Biochemist: The target is a Gp15 family bacteriophage protein from Carnobacterium.

Its sequence: MLSLAYQTENEIEINDKKYVVDMSYDNIIRLFDLLEDTTIDDLNKIFIGMKMLLDCNVLEKDKTCDMEMLVAAFLTIKTEFIIDKGNGESLLDLQGNPMPQPKSKELYSLNHDADYIYASFVQAYGIDLIEVQGELDWRKFNALLQGLPSDTRFKEVVDIRQRPFATGKGSQKENKNLRDLKNMYALPGHNVEEGE

The starting nanobody, numbered sequentially: QVQLAESGGGLVQPGGSLRLSCSASGGIDNIYYMGWYRQAPGKQRELVASILLIYEGRTNYADSVKGRFTISRDNVEKRVYLEMNNLKPEDTAVYYCNAYKRGRHYWGQGTQVTVSS

A model of the two together, with the target as the first chain:
């Protein structure tokens, strides 16, 4: 999480030794690609991911560090540096049971929408995302992404995906046009069925 | 950019053995995971065996090859081997070397393994 008062944390401590985490936005996108890979088992994802994040062989540099410590460090980096907590989740009912959560519909993909995101960053901020690979921190990238103005290409596409169909008399033409737009910008595997 | 070269395929009788080799070249930095996949005609490519090139070199095997196939590595040259023993007709396929680098899988051209009497 970004802080205006304090410098962004890029270090993690494992077994009393400090390691710098590569928090560049492109490395984190690649980490997400790794985590979504269906051909690599979960434990190997953690080991490969830790090598990507720290750019060293921790177990070779510290013979007293074991695989469980490495797994714990990975989870700490993920939860503390990468995942933006506290948004969009219902908590508990009055009896303390988990409430049924509406499944959030995926509204964008960093890979499939890359052209829209790239163009929008140039338009809004004058930032060429390719030129800042390896440099722009993920947390800053994510804040800028969420803060893109509504007149940018990326925000227009996201709005089309989430805009509900109109109801009432005379809405058929509007809904046909919206359905055509939703079909044009649909993410892979998403179905633009039934407005109404 | 990453180039993978397989060797060691061929024709063998059931119960026979083959040893596949794969070497990586061209931008081999940050290759941490390599493996072997196979594809029979009309089927999807499937994992046969994988090995980490980092840490203790954890291996994984498809259930259909456990106890018969062994994957091994040479981390310095980014090379992996697949020792295939007690081969069965069901093992007939094109075998592809795979390397994982920075979010992408790279594939060799494939080497044919045919198990037939």
């Amino acid at each position: 999480m970004l802080s205006l008062a304090y410098q962004t944390e890029n270090e993690i401590e494992i077994n009393d030794k400090k390691y710098v985490v590569d928090m560049s936005y492109d490395n984190i996108i690649r980490l997400f690609d790794l985590l979504e890979d269906t051909t690599i088992d979960d434990l190997n994802k953690i080991f490969i991911g830790m090598k990507m994040l720290l750019d060293c062989n921790v177990l070779e540099k510290d013979k007293t560090c074991d695989m469980e410590m490495l797994v714990a460090a990975f989870l700490t980096i993920k939860t503390e540096f990468i995942i933006d907590k506290g948004n969009g989740e219902s908590l508990l009912d009055l009896q303390g049971n988990p409430m049924p959560q509406p499944k959030s519909k995926e509204l964008y993909s960093l890979n499939h929408d890359a052209d829209y995101i790239y163009a929008s960053f140039v338009q809004a901020y004058g930032i060429d995302l390719i030129e800042v690979q390896g440099e722009l921190d993920w947390r800053k990238f994510n804040a800028l992404l969420q803060g893109l103005p509504s007149d940018t290409r990326f925000k227009e596409v996201v709005d089309i995906r989430q805009r509900p169909f109109a109801t009432g008399k005379g809405s058929q033409k509007e809904n046909k046009n919206l359905r055509d737009l939703k079909n044009m910008y649909a993410l892979p595997g998403h179905n633009v069925e039934e407005g109404e | 950019q990453v180039q993978l070269a397989e060797s060691g395929g061929g024709l063998v009788q059931p119960g026979g053995s083959l040893r596949l080799s794969c070497s990586a070249s061209g931008g081999i930095d940050n290759i941490y995971y390599m493996g072997w996949y196979r594809q029979a005609p009309g089927k999807q490519r499937e994992l046969v065996a994988s090995i980490l090139l980092i840490y203790e070199g954890r291996t994984n095997y498809a259930d259909s090859v456990k106890g018969r196939f062994t994957i091994s590595r040479d981390n310095v040259e980014k090379r992996v081997y697949l020792e295939m023993n007690n081969l069965k007709p069901e093992d007939t396929a094109v075998y592809y070397c795979n390397a994982y680098k920075r979010g992408r899988h790279y594939w060799g051209q494939g080497t044919q393994v045919t198990v037939s009497s």

Structural biologist: All structures and outcomes here are computed predictions, not laboratory measurements.

Biochemist: What do Y32R and Y33E do in the binder's CDR1?

Structural biologist: They are predicted to impair binding severely. Tyr32 originally rests against target Ile48 and Lys51, and Tyr33 against Ile40 and Ile48. The variant has no reliable pose, perhaps because two new charges suit this largely hydrophobic patch poorly.

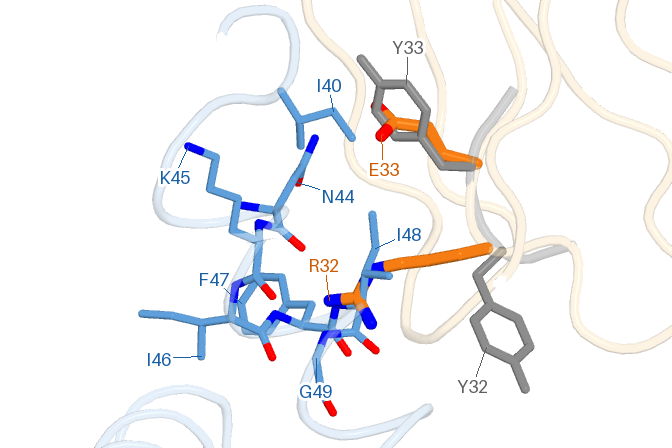
Y32R and Y33E overlaid on the earlier pose near target Ile40 and Ile48, with old side chains gray, new ones orange and target residues blue. In every panel, a dashed line is a polar contact in that particular model; only those that persist from model to model count as bonds in the text.

Biochemist: And R102S with H105F, in CDR3?

Structural biologist: That ranks worse, so the start remains our baseline. Arg102 lies against target Arg30, while His105 hydrogen-bonds to target Asp37 and Thr39, which phenylalanine's ring cannot do. The variant docks differently, with Ser102 and Phe105 reaching target Glu80 and Met69, respectively.

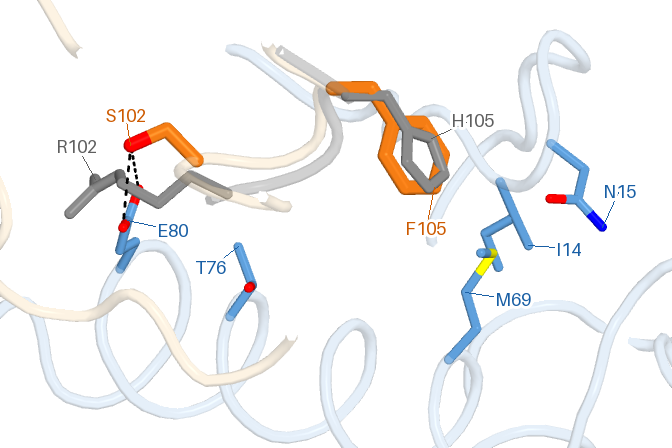
R102S and H105F near target Met69 and Glu80, with the old binder overlaid on the new pose.

Biochemist: What about Y100F and G103T?

Structural biologist: They give a better predicted binder, our new baseline. Phe100 keeps tyrosine's contacts with target Leu34 and Ile40 and adds Ile48. Where glycine only grazes target Asp33, Thr103 meets Arg30, Leu34 and Met52. Fuller packing plausibly outweighs contacts lost elsewhere, though neither change can claim the credit alone.

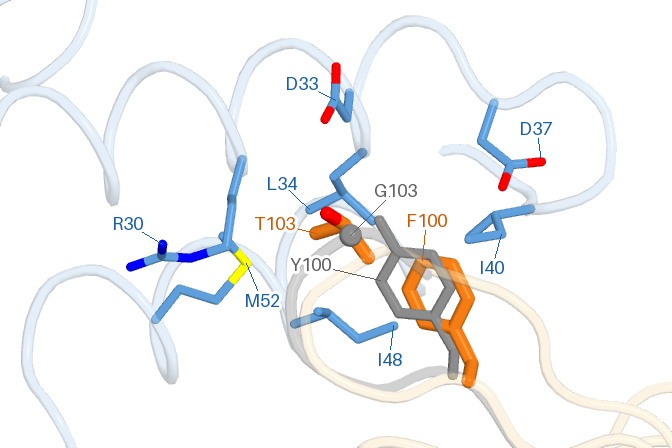
Y100F and G103T among target Arg30, Leu34, Ile40, Ile48 and Met52.

Biochemist: How do Y32M and T103E fare?

Structural biologist: Far worse in the ranking, with no dependable pose. Baseline Tyr32 and Thr103 both touch target Met52. Glutamate may be costly on that nonpolar surface, but methionine could contribute too.

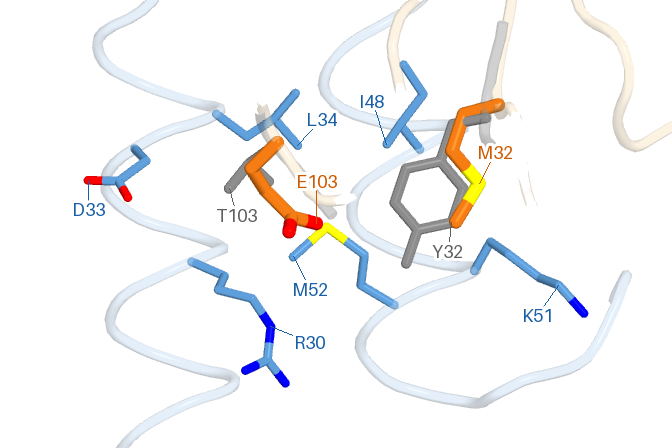
Y32M and T103E near target Leu34, Ile48 and Met52.

Biochemist: And I54T with R58K, in CDR2?

Structural biologist: The pair is predicted to bind much worse and cannot be placed confidently. Ile54 normally covers target Ile48 and Lys51, while Arg58 forms a salt bridge with target Asp41 and a hydrogen bond with Asn44. Threonine offers less hydrophobic surface, and lysine may not reproduce arginine's bonding geometry.

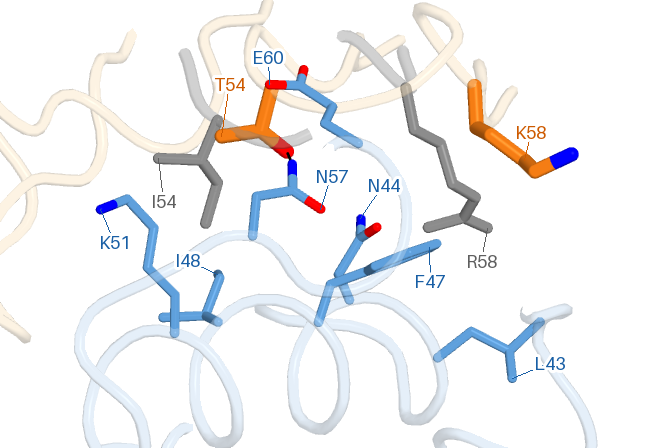
I54T and R58K near target Asn44, Ile48 and Lys51.

Biochemist: What comes of R58L and F100M?

Structural biologist: A poorer predicted binder, in a different pose. Leu58 retains arginine's contact with target Leu43 but loses its polar bonds. Met100 leaves the target's Leu34 patch for Met69 and Ala72.

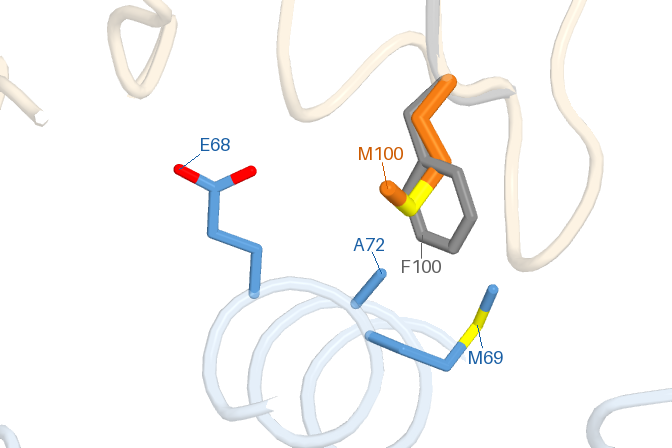
F100M near target Met69 and Ala72, with the old binder overlaid on the new pose.

Biochemist: Suppose the step is Y32R with Y33F?

Structural biologist: It ranks far worse, without a trustworthy pose. Phenylalanine could preserve Tyr33's packing against target Ile40 and Ile48, so I suspect repulsion between binder Arg32 and target Lys51, although Y32R is not isolated.

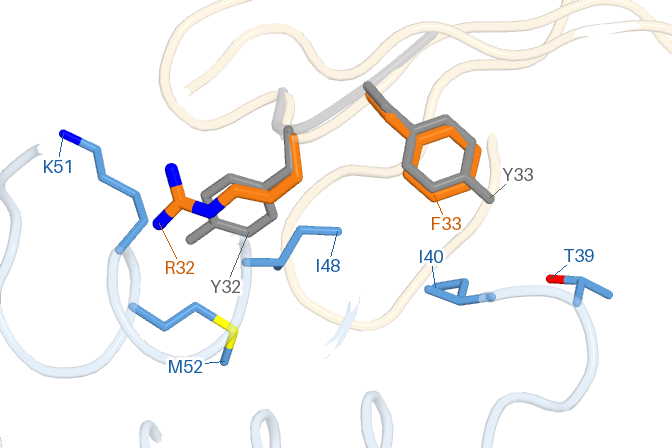
Y32R and Y33F overlaid on the earlier pose near target Ile40, Ile48 and Lys51.

Biochemist: And Y32D with Y55G?

Structural biologist: These are predicted to improve binding, and both join the baseline. Asp32 keeps only target Ile48 among tyrosine's partners. Gly55 gives up packing against target Phe47, Asn57, Leu59 and Leu70, while binder Ile54 picks up Phe47. The contacts don't readily explain the gain, though a negative charge near target Lys51 may help.

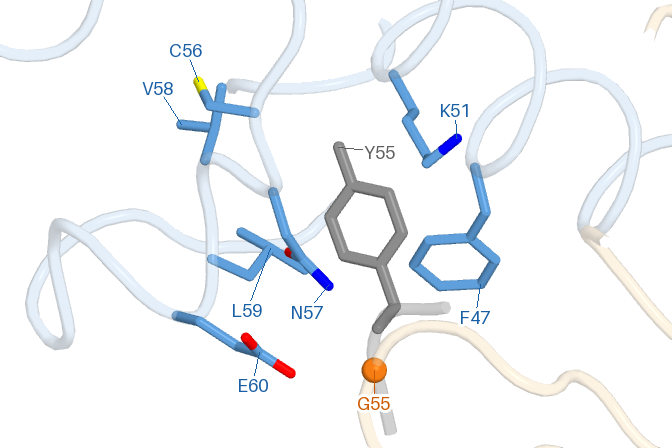
Y55G beside target Phe47, Asn57 and Leu59.

Biochemist: What happens with I54M and F100W?

Structural biologist: Predicted binding is greatly impaired, and no convincing pose emerges. Baseline Ile54 and Phe100 both lean on target Ile48, where a longer or bulkier side chain may not fit.

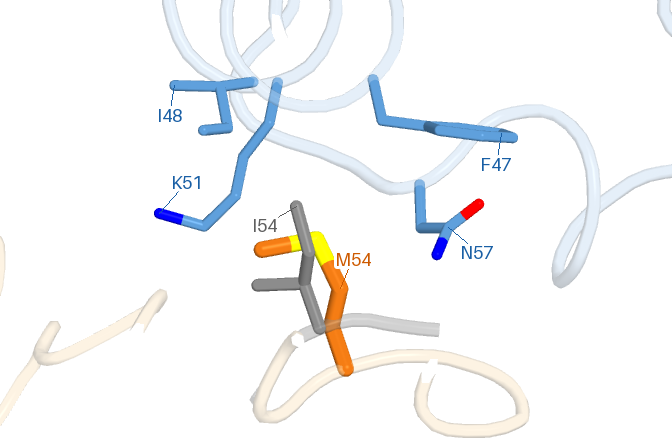
I54M overlaid on the earlier pose near target Phe47, Ile48 and Lys51.

Biochemist: And Y33L alone?

Structural biologist: It ranks better and is carried forward. Tyrosine presses against target Ile40 and Ile48, whereas leucine merely brushes them and Asn44. Binder Ile54 also trades target Phe47 for Asn57. Perhaps the smaller residue lets its neighbors settle more comfortably.

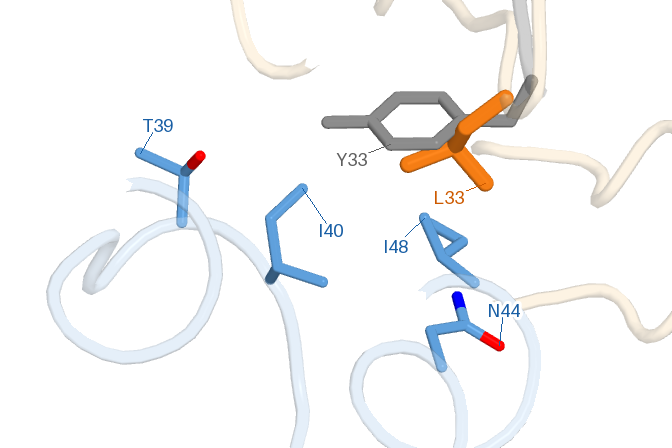
Y33L beside target Ile40, Asn44 and Ile48.

Biochemist: How about D32N and R102H?

Structural biologist: That variant is predicted to bind worse. In this baseline Asp32 forms a salt bridge with target Lys51, which neutral asparagine loses. His102 still touches target Arg30 without arginine's like-charge pairing, so the missing bridge seems the likelier cause.

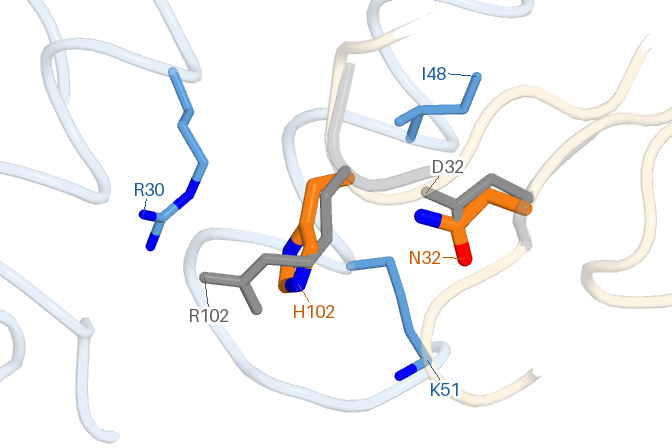
D32N and R102H with target Arg30, Ile48 and Lys51.

Biochemist: What do G55D and F100D give?

Structural biologist: A poorer predicted binder. Unlike glycine, Asp55 reaches target Phe47 and makes a backbone hydrogen bond with Glu60, but sits near that glutamate's charge. Asp100 loses phenylalanine's hydrophobic contacts and approaches target Asp37. Repulsion at either site could hurt.

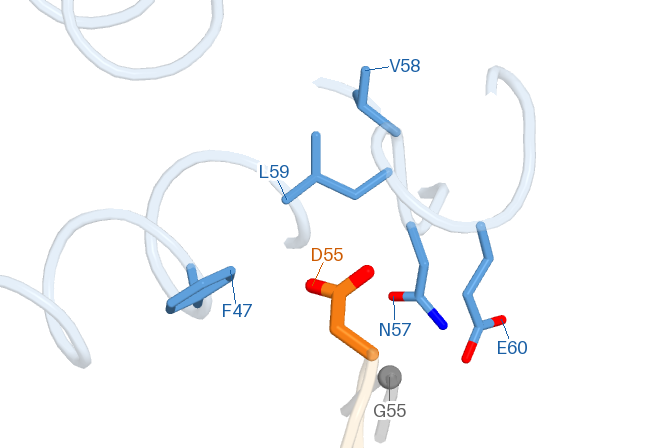
G55D near target Phe47, Asn57 and Glu60.

Biochemist: And T103S?

Structural biologist: It ranks about the same, so threonine stays. Serine loses target Leu34 and Met52 but still touches Arg30 and hydrogen-bonds to its backbone, which may compensate.

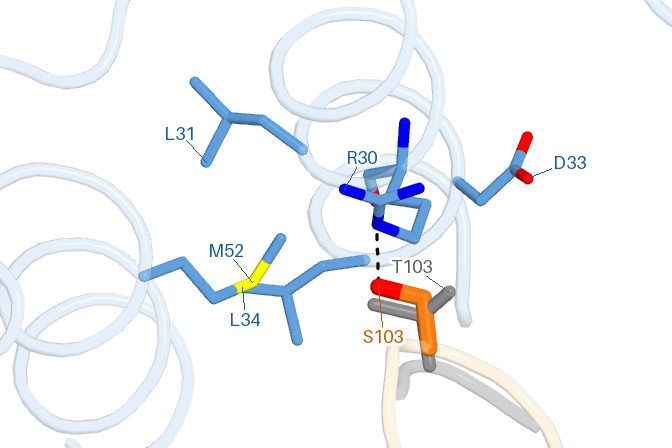
T103S beside target Arg30, Leu34 and Met52.

Biochemist: What about L33Y with R102K?

Structural biologist: This step is predicted to impair binding sharply. Tyr33 regains target Ile40 and Ile48, while Lys102 leaves target Arg30 and finds no stable partner. Tyrosine already ranks below leucine here, so it probably shares the blame.

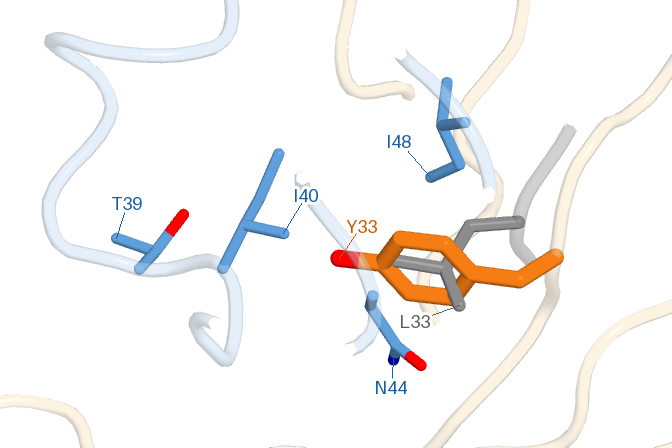
L33Y near target Thr39, Ile40 and Ile48.

Biochemist: And R58Y?

Structural biologist: Predicted binding is essentially unchanged, and arginine stays. Tyrosine replaces the salt bridge to target Asp41 with a hydrogen bond and lies against Leu43, Asn44 and Phe47. Binder Asn60 loses its bond to Asp41, so broader packing may offset the polar losses.

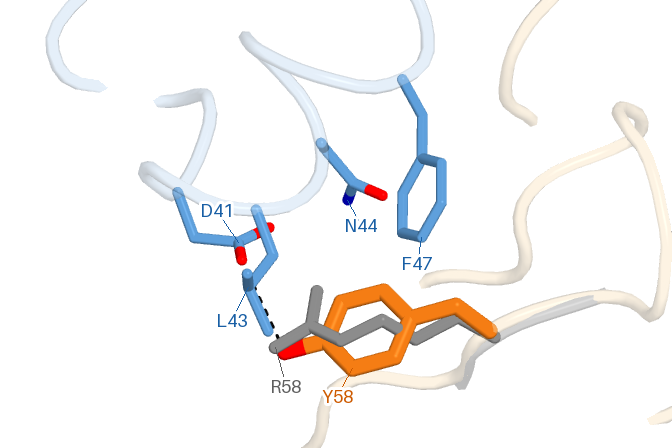
R58Y among target Asp41, Leu43, Asn44 and Phe47.

Biochemist: How do L33Q and T103G compare?

Structural biologist: They rank far worse. Gln33 gains a hydrogen bond to target Asn44, but Gly103 loses target Leu34 and only skims Arg30 and Met52. That lost packing may matter, as may the cost of partly burying glutamine.

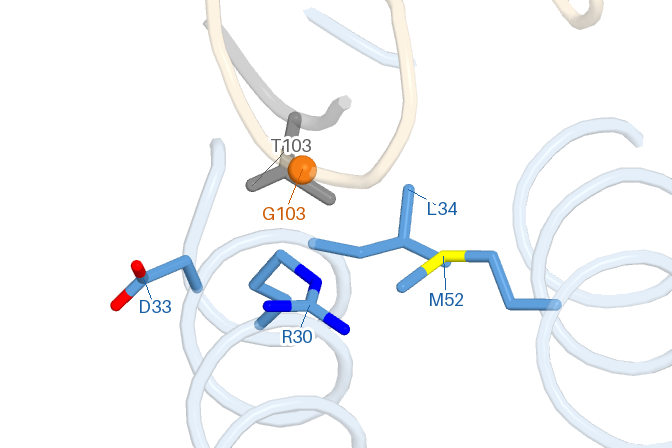
T103G near target Arg30, Leu34 and Met52.

Biochemist: And T103Y?

Structural biologist: It makes a much poorer predicted binder. Tyrosine retains target Arg30 and Met52 but loses Leu34, and binder Arg102 stops packing against Arg30. Since serine loses Leu34 harmlessly, excess bulk is the likelier problem.

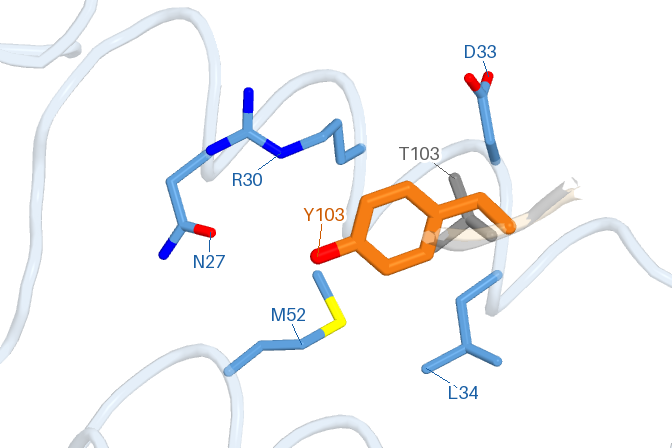
T103Y beside target Arg30, Leu34 and Met52.

Biochemist: What about L52W with I54D?

Structural biologist: They are predicted to bind far worse. Both positions lose target Ile48. Trp52 reaches target Asn44, Leu59 and Met67, and Asp54 forms a salt bridge with target Lys51, but binder Arg58 loses target Asp41, Leu43 and Asn44. The new contacts apparently cannot repay those losses.

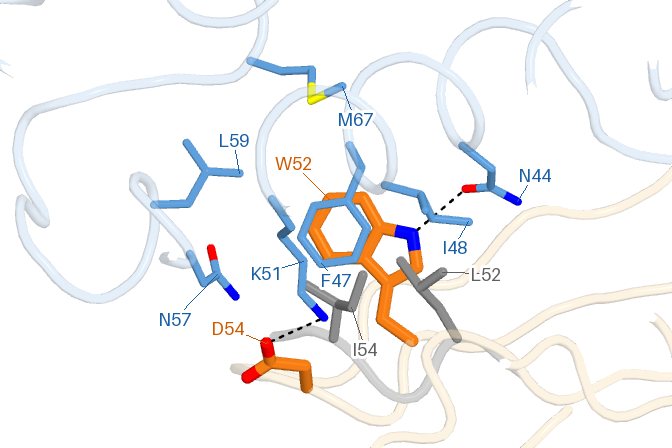
L52W and I54D among target Asn44, Phe47, Ile48 and Lys51.

Biochemist: Which design ranks best overall?

Structural biologist: The one carrying Y32D, Y33L, Y55G, Y100F and G103T, a far better predicted binder than the start, with a confidently modelled interface.

Its sequence: QVQLAESGGGLVQPGGSLRLSCSASGGIDNIDLMGWYRQAPGKQRELVASILLIGEGRTNYADSVKGRFTISRDNVEKRVYLEMNNLKPEDTAVYYCNAFKRTRHYWGQGTQVTVSS

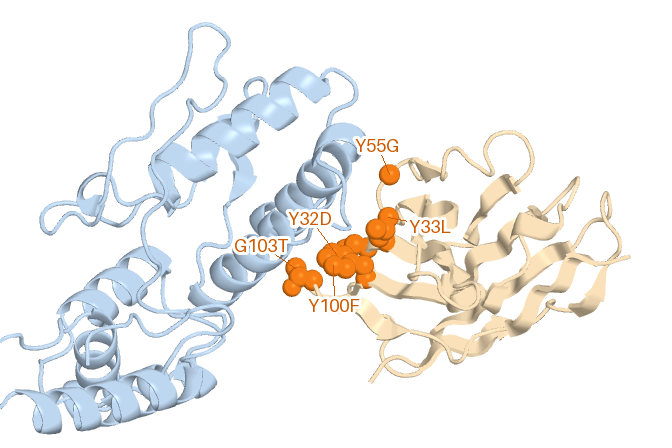
The final complex, with the target pale blue, the binder pale orange and side chains differing from the start as orange spheres.

Biochemist: So what does this target want from a binder?

Structural biologist: The predictions favor a closely fitted hydrophobic center, with binder Leu52, Ile54 and Phe100 covering target Leu34, Ile40, Phe47 and Ile48. Polar contacts surround it: binder Asp32 pairs with target Lys51, binder Arg58 and Asn60 with target Asp41, and binder His105 with target Asp37 and Thr39.

Single changes give the clearest preferences: leucine over tyrosine at binder position 33, small threonine or serine over tyrosine at 103, and either arginine or tyrosine at 58. Paired changes argue more tentatively for keeping Gly55 and Arg102, and for avoiding positive charge at 32, acidic residues at 54, 100 or 103, and extra bulk in the center. More contacts alone do not make a better predicted binder.